# Designing a minibinder for a Coniochaeta DUF7704 protein

How can a small protein cover hydrophobic side chains that lie among positively charged arginines? Burying nonpolar surface is generally favorable, but burying unpaired charge is costly. This site on a DUF7704 domain-containing protein from Coniochaeta poses that problem for a 67-residue, two-helix minibinder.

Target sequence: MSHQRKSTLTAIYRFTFLWYEPIGCLSGVYANTFDPDRFLRVYVPDAARNPAHDILHSFISGAMVSFAIIQAVLLRYTDDVNVWKIVNVSMIAWEVCILYGCYTALASQGRLALGTWRMDDWMAVGLPTLVGMVRVMYVAGAGLDGSPTTMRRNSTKGLPSRMDRERTA

Starting binder: DLDFEDFKERIKQGAEYAKEFAELLKRFKELIEELKSSSSSSSSEIAEEIRSVLEQMLDVFIDIAEL

A model of the two together, with the target as the first chain:
């Protein structure tokens, strides 16, 4: 029972950071590059087209490409818990800024009351909140048993290098 | 070392597992409909198949997570 629960929590971490987040970031890159008006309307449903915003959509796309690469590639490159924690802390900062932006948008539109929330509002607030909670659990060490790696694949580099040195020495 | 071919293979394997998960989810939905229409004599057999499908879905999820 406890072995299965620990394996499941590790799987939740790995799926969230290695799959869900990079795919979500790439979808955000697509929206900000090819459909920026729809992206903005997720947060501000009455937003008018404003060409002055185009540079900000480019900045958001650039940041999200970087987040996708860091999570999908760097976190697959290393099992070092400290690297994973640093990445998660940096992403928490990004997500806090996103949630603050959601709050100011809802407040300025008079839509803080939950009864006024569209499905887009629930997704825009709920998904970053859930991912942020998963990141906080990881940073706090939940389900990490002091091992820096959990269910990582074996390296092809073997351990017999000590035996090889003894033969050549 | 960064191994771009290894990364590509993991993504391809993830797509194959996602297809397997989708097939299991379809089977799960079919079994739920069978359970709704079943007589009392067959419902325990259908429930056992549902449990087996759910276990397979969890196994596929773990396999994806390990990529």
């Amino acid at each position: 029972m406890s072995h299965q629960r620990k394996s499941t929590l590790t799987a939740i971490y790995r799926f969230t950071f290695l799959w869900y987040e990079p795919i979500g970031c790439l979808s955000g890159v697509y929206a900000n590059t090819f459909d920026p008006d729809r992206f903005l309307r997720v947060y501000v449903p009455d937003a008018a087209r404003n060409p002055a915003h185009d540079i900000l959509h480019s900045f958001i796309s650039g940041a999200m490409v970087s987040f996708a690469i860091i999570q999908a590639v760097l976190l697959r490159y290393t099992d070092d818990v400290n690297v994973w924690k640093i990445v998660n802390v940096s992403m928490i900062a990004w997500e806090v800024c996103i949630l603050y932006g959601c709050y100011t948008a809802l407040a300025s539109q008079g839509r803080l009351a939950l009864g006024t929330w569209r499905m887009d509002d629930w997704m825009a607030v709920g998904l970053p909140t859930l991912v942020g909670m998963v990141r906080v659990m990881y940073v706090a060490g939940a389900g990490l048993d002091g091992s820096p790696t959990t269910m990582r694949r074996n390296s092809t580099k073997g351990l017999p290098s000590r035996m090889d040195r003894e033969r050549t020495a | 070392d960064l191994d771009f071919e290894d990364f590509k293979e993991r993504i391809k394997q993830g797509a194959e597992y996602a297809k397997e998960f989708a097939e299991l989810l379809k089977r799960f939905k079919e079994l739920i409909e069978e359970l709704k229409s079943s007589s009392s004599s067959s419902s325990s057999e259908i429930a056992e198949e549902i449990r087996s499908v759910l276990e397979q879905m969890l196994d596929v999820f773990i396999d994806i997570a390990e990529l």

All structures and binding effects here are computed, and none has been tested experimentally.

Initially, binder L2 and F7 lie against target A72, V73, R76 and Y77. Binder I11, I64 and L67 gather around target W19, while binder F61 covers target A11, I12 and F15. Each candidate is compared with the parent sequence, the best design so far, and only improvements carry forward.

## R10E/I64M/E66L/L67I

Does R10E/I64M/E66L/L67I do anything to binding at all?

Prediction: Yes, it weakens it greatly. In the parent sequence, binder I64 and L67 touch target W19, and E66 makes a backbone hydrogen bond to target R14. R10E should relieve repulsion from target R76, yet the candidate has no reliable placement.

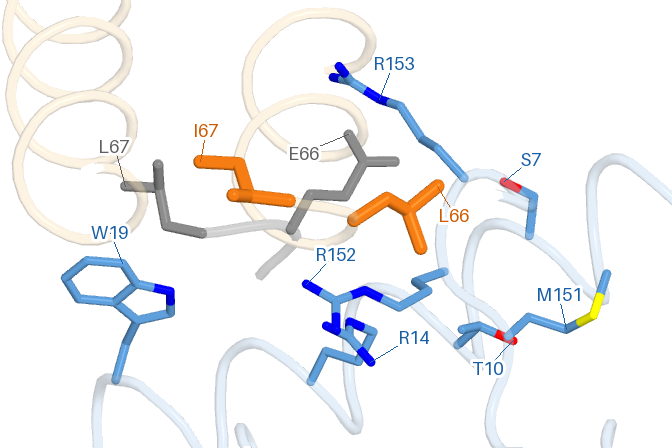
E66L/L67I near target R14 and W19, with old side chains gray, new ones orange and target residues blue. Only one of the repeated predictions is pictured each time, with dashes for its possible hydrogen bonds; the text follows the consensus of the predictions, so the two can differ.

## D1I/L67P

Does the D1I/L67P candidate show enhanced affinity over the parent sequence?

Prediction: No, sharply diminished. Binder D1 only grazes target Y77, but L67 contacts target W19 and makes a backbone hydrogen bond to target R76. Proline may distort that terminal contact, though no dependable complex is available to confirm this.

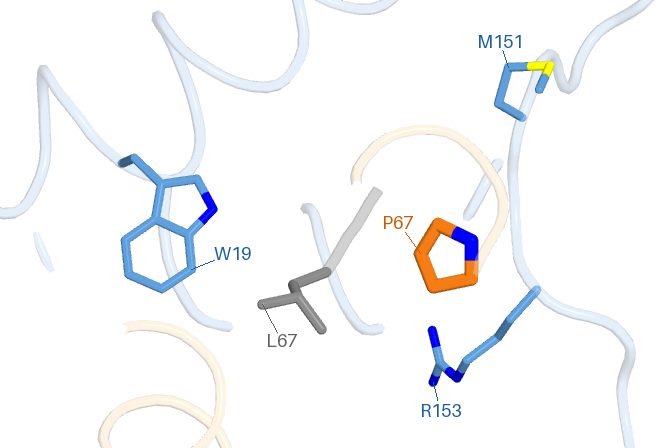
L67P beside target W19, M151 and R153.

## L2V/L67W

Is L2V/L67W expected to be affinity-enhancing or affinity-reducing?

Prediction: Strongly reducing. These leucines, at opposite ends of the binder, rest on target Y77 and W19. Valine may be too short or tryptophan too bulky, but the candidate's position is too uncertain to tell.

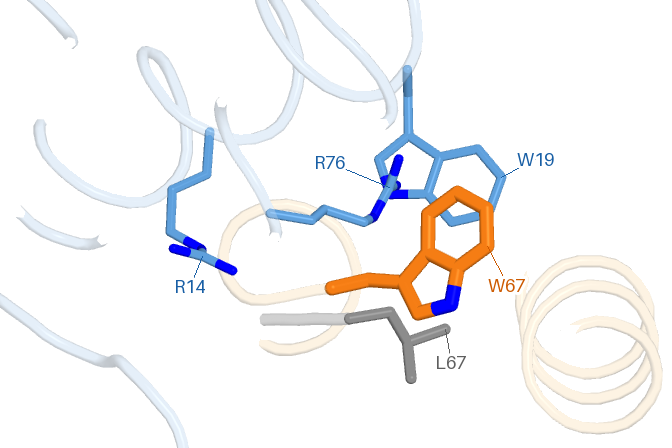
L67W beside target R14, W19 and R76.

## L2F/Q56I

Is binding impaired by L2F/Q56I?

Prediction: Not at all; it's enhanced. In the binder's opening loop, L2 touches target Y77, whereas F2 also reaches target V73 as the binder shifts. Position 56, on helix 2, has no stable contact before or after, so the ring's broader packing is the likelier cause. Both mutations carry forward.

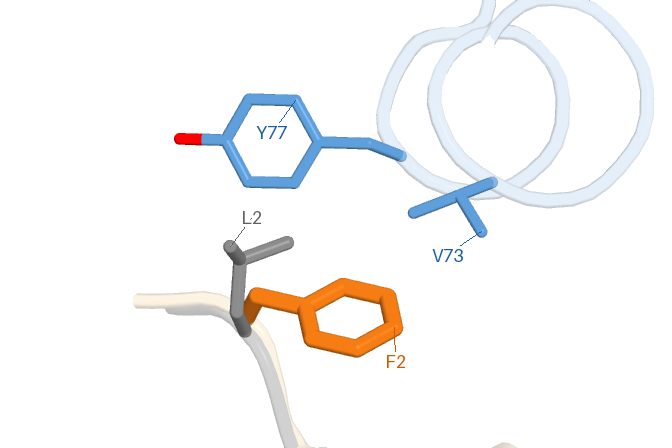
L2F beside target V73 and Y77.

## D59Y/I64V/A65R/L67Y

Put plainly, does D59Y/I64V/A65R/L67Y help or harm binding?

Prediction: It harms it severely. In the parent sequence, binder A65 sits against target A11, while I64 and L67 share target W19. No convincing complex forms afterward, perhaps because arginine crowds alanine's space and adds positive charge near target R14.

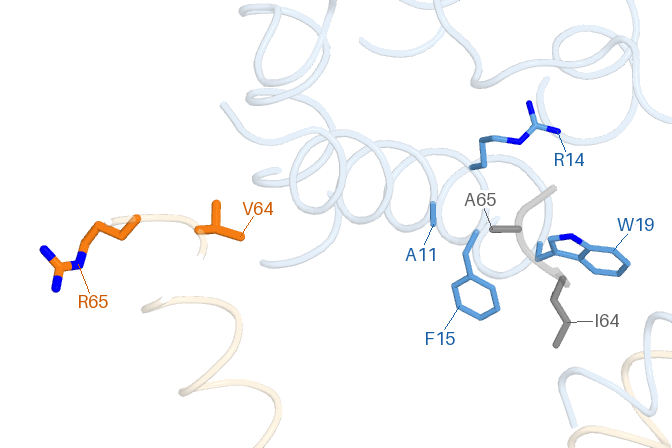
I64V/A65R near target A11, R14, F15 and W19.

## I56L/D59T

Does I56L/D59T affect binding at all?

Prediction: Not really, it's neutral. The binder shifts, but neither helix 2 position holds a steady target contact before or after, which may explain the tolerance. The parent sequence stays.

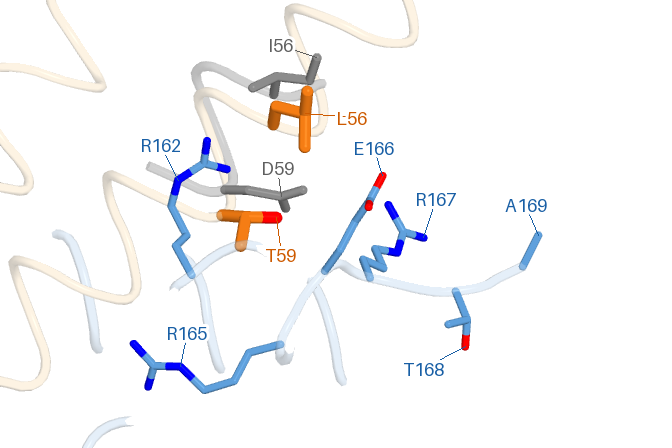
I56L/D59T with target R162, R165 and E166.

## F7Q/I11V/I56N/I64F

Does F7Q/I11V/I56N/I64F show enhanced affinity over the parent sequence?

Prediction: No, greatly diminished. Binder F7 ordinarily lies against target V73 and R76, with I11 and I64 on target W19. Making one contact polar while reshaping two others plausibly explains why the candidate finds no clear binding position.

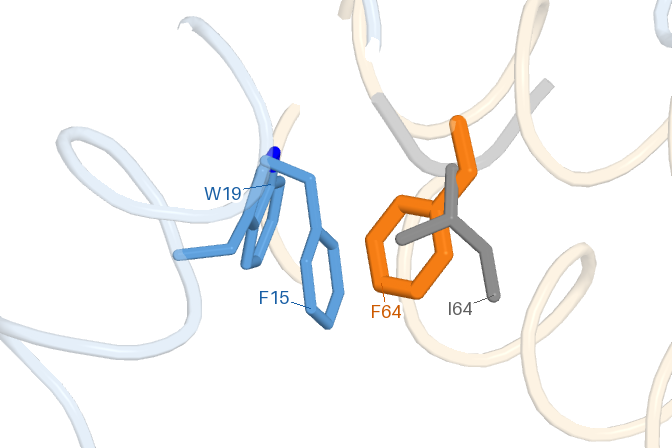
I64F beside target F15 and W19.

## F7G/R10S/E20D/E66Y

Is F7G/R10S/E20D/E66Y expected to raise or reduce affinity?

Prediction: It is expected to reduce it substantially. Glycine removes the binder ring that meets target V73 and R76, and may loosen helix 1. Any relief from removing binder R10 near target R14 and R76 seems insufficient, as no trustworthy complex emerges.

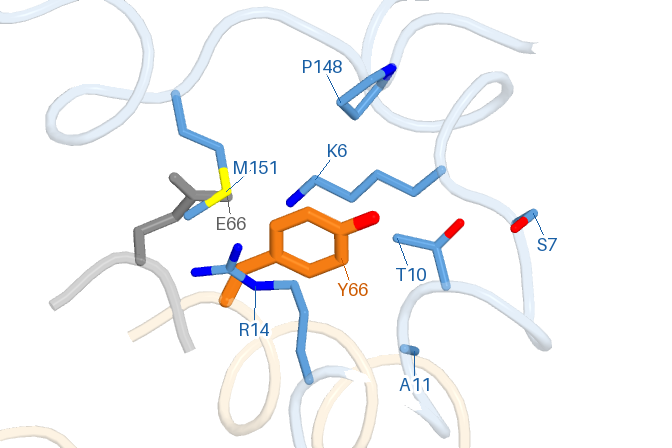
E66Y near target A11, R14 and M151.

## D1G/E66A

Is binding impaired by D1G/E66A?

Prediction: Not at all; it's enhanced. At the end of helix 2, binder E66 contacts target R153 and makes a backbone hydrogen bond to target R14, whereas A66 rests on target M151. A small nonpolar group may suit that methionine. Binder position 1 still only brushes target Y77.

The binder also moves. Its R10 leaves target R14 and R76 for R152, and its R10 and Y17 gain hydrogen bonds to the target backbone, so the benefit may be distributed. Both mutations carry forward.

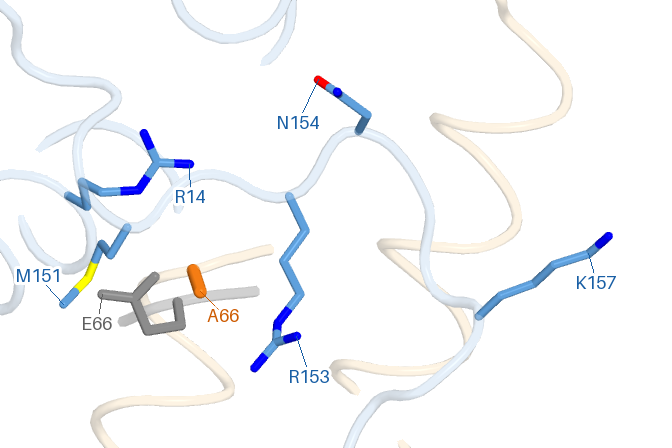
E66A near target R14, M151 and R153.

## I56W/F61I/I64V/A66M

Does I56W/F61I/I64V/A66M help or harm binding?

Prediction: It harms it badly. Binder F61 spans target A11, I12 and F15, but I61 keeps only F15. The binder shifts, and its R10 and Y17 lose their hydrogen bonds. New packing by binder W56 and M66 apparently cannot compensate.

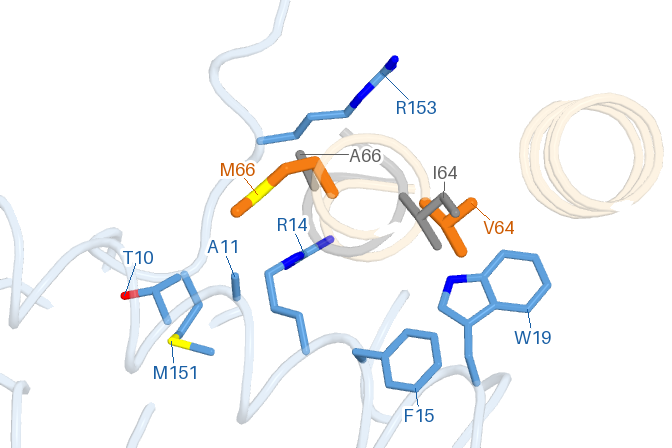
I64V/A66M near target R14, F15 and W19.

## E9R/V60I/F61Y/I64L

Does E9R/V60I/F61Y/I64L do anything to binding?

Prediction: Yes, it weakens it. Binder positions 9, 60 and 61 lose contact with target T156, R165 and I12, respectively, although L64 keeps target W19 and adds F15. Tyrosine's hydroxyl may suit the nonpolar patch poorly, and another arginine may be unwelcome near so many positive charges.

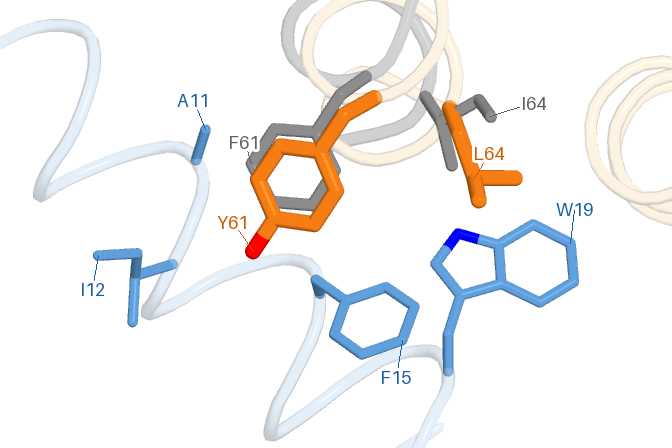
F61Y/I64L beside target A11, I12, F15 and W19.

## E23I/S43A/E49R/L58Y

Does E23I/S43A/E49R/L58Y show enhanced affinity over the parent sequence?

Prediction: Yes, enhanced. On helix 1, E23I trades a salt bridge with target R162 for nonpolar contact with target M163. On helix 2, L58Y gives a previously unengaged position a hydrogen bond to target T8. The binder shifts, and its D6 pairs with target R153. Any of these could contribute, while binder positions 43 and 49 make no lasting contact. All four mutations carry forward.

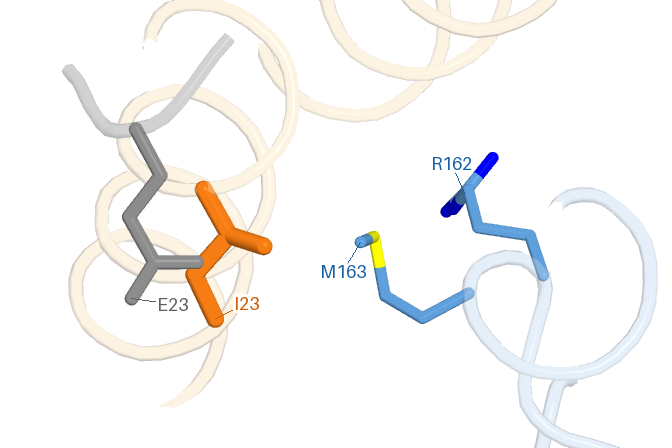
E23I beside target R162 and M163.

## F7M/R27K/F61Q/I64E

Is F7M/R27K/F61Q/I64E expected to be affinity-enhancing or affinity-reducing?

Prediction: Strongly reducing. Binder F61 and I64 cover the hydrophobic patch around target F15 and W19, where glutamine and glutamate would probably be costly to bury. Binder F7's packing and R27's salt bridge to target E166 are also at stake, and the candidate cannot be placed reliably.

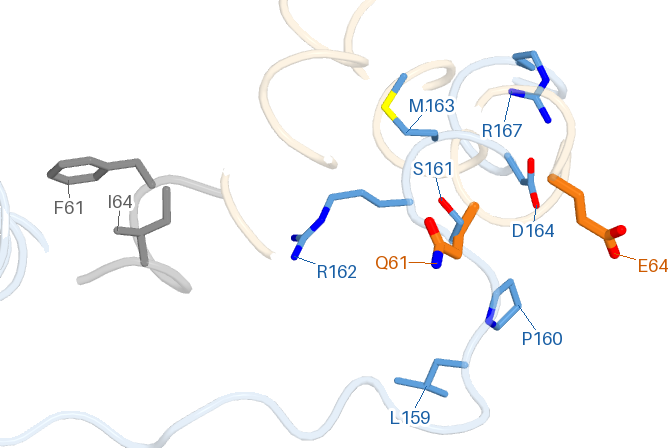
F61Q/I64E with target P160, R162 and M163.

## I11T/D63E/A65K/L67Q

Is binding impaired by I11T/D63E/A65K/L67Q?

Prediction: Yes, severely. Binder I11 and L67, both partners of target W19, become polar, and a long cation replaces A65 beside target R14. Binder D63, which bonds to target N154 and R162, lengthens. Lost hydrophobic packing may explain why the binder has no settled position.

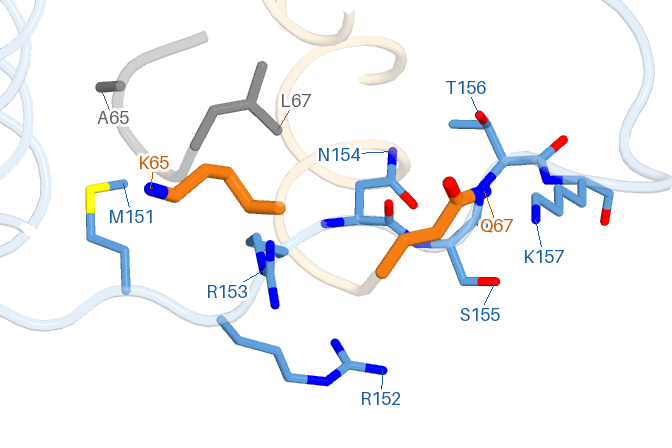
A65K/L67Q with target M151, R153 and N154.

## I23D/L24F/D59E/V60I

In plain terms, does I23D/L24F/D59E/V60I help or harm binding?

Prediction: It harms it greatly. Binder I23 and L24 share target M163, and V60 leans on target R162. Charge alone is a doubtful explanation, since earlier parent sequences carry E23. Altered shape or aspartate's weak helix preference may matter, but the new contacts are unresolved.

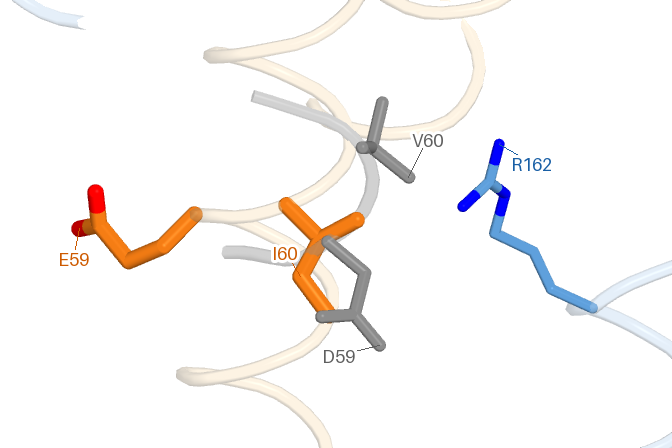
D59E/V60I beside target R162.

## G14Y/V53Y

Does G14Y/V53Y change binding at all?

Prediction: Yes, it weakens it sharply. Binder G14, on helix 1, skims target W19, while V53, on helix 2, meets target E166. Two large rings may not fit there, though no credible complex shows what they do.

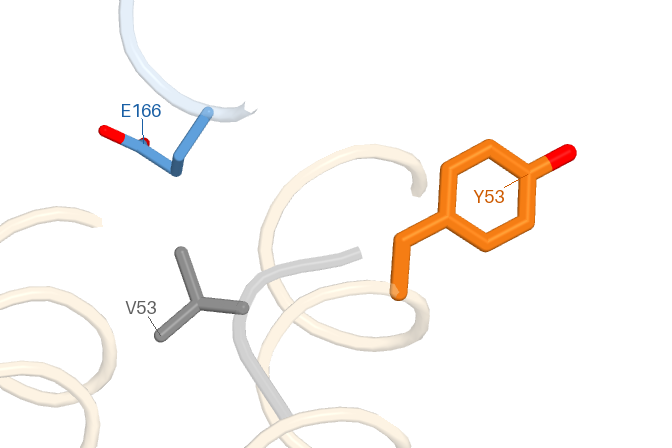
V53Y beside target E166.

## F7L/R10S/I62T/A66M

Does F7L/R10S/I62T/A66M show enhanced affinity over the parent sequence?

Prediction: No, diminished. Binder L7 keeps target R76 but loses V73, and binder positions 62 and 66 both lose target M151. As the binder shifts, its I11, I23 and R27 also lose packing. These losses seem to outweigh any repulsion relieved by R10S.

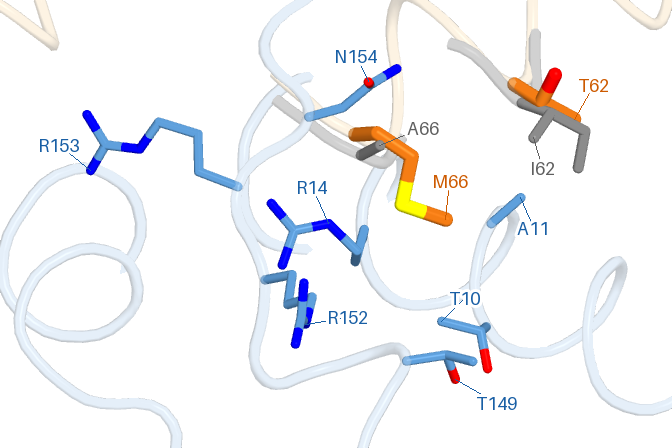
I62T/A66M near target A11, R14 and R153.

## What this target wants

The best design carries D1G/L2F/E23I/S43A/E49R/Q56I/L58Y/E66A. It is predicted to bind far better than the starting binder, with a confidently modeled interface.

Final binder: GFDFEDFKERIKQGAEYAKEFAILLKRFKELIEELKSSSSSSASEIAERIRSVLEIMYDVFIDIAAL

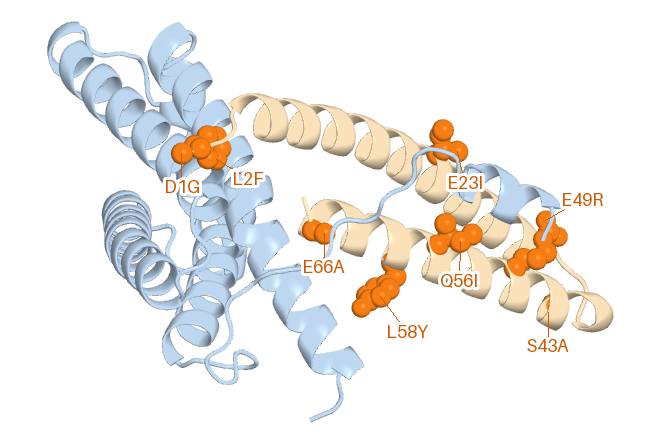
The final complex, with the target pale blue, the binder pale orange and side chains that differ from the start as orange spheres.

The predictions favor a hydrophobic center: binder F2 and F7 around target V73, binder F61 over target A11, I12 and F15, and aliphatic binder I11, I64 and L67 around target W19. Small alanines at binder positions 65 and 66, together with I62, suit the surface around target M151.

Around that center, the favored design places nonpolar I23 and L24 on target M163 and a hydrogen-bonding Y58 at target T8. Its acidic D6, E20 and D63 pair with target arginines, and its R27 pairs with target E166.

The predictions argue against polar or reshaped side chains in the center, long cations at binder position 65, and tyrosines at 14 and 53 together. Binder R10 sits among like charges, yet no candidate replacing it improves. Because every candidate combines mutations, these preferences for individual positions remain inferences.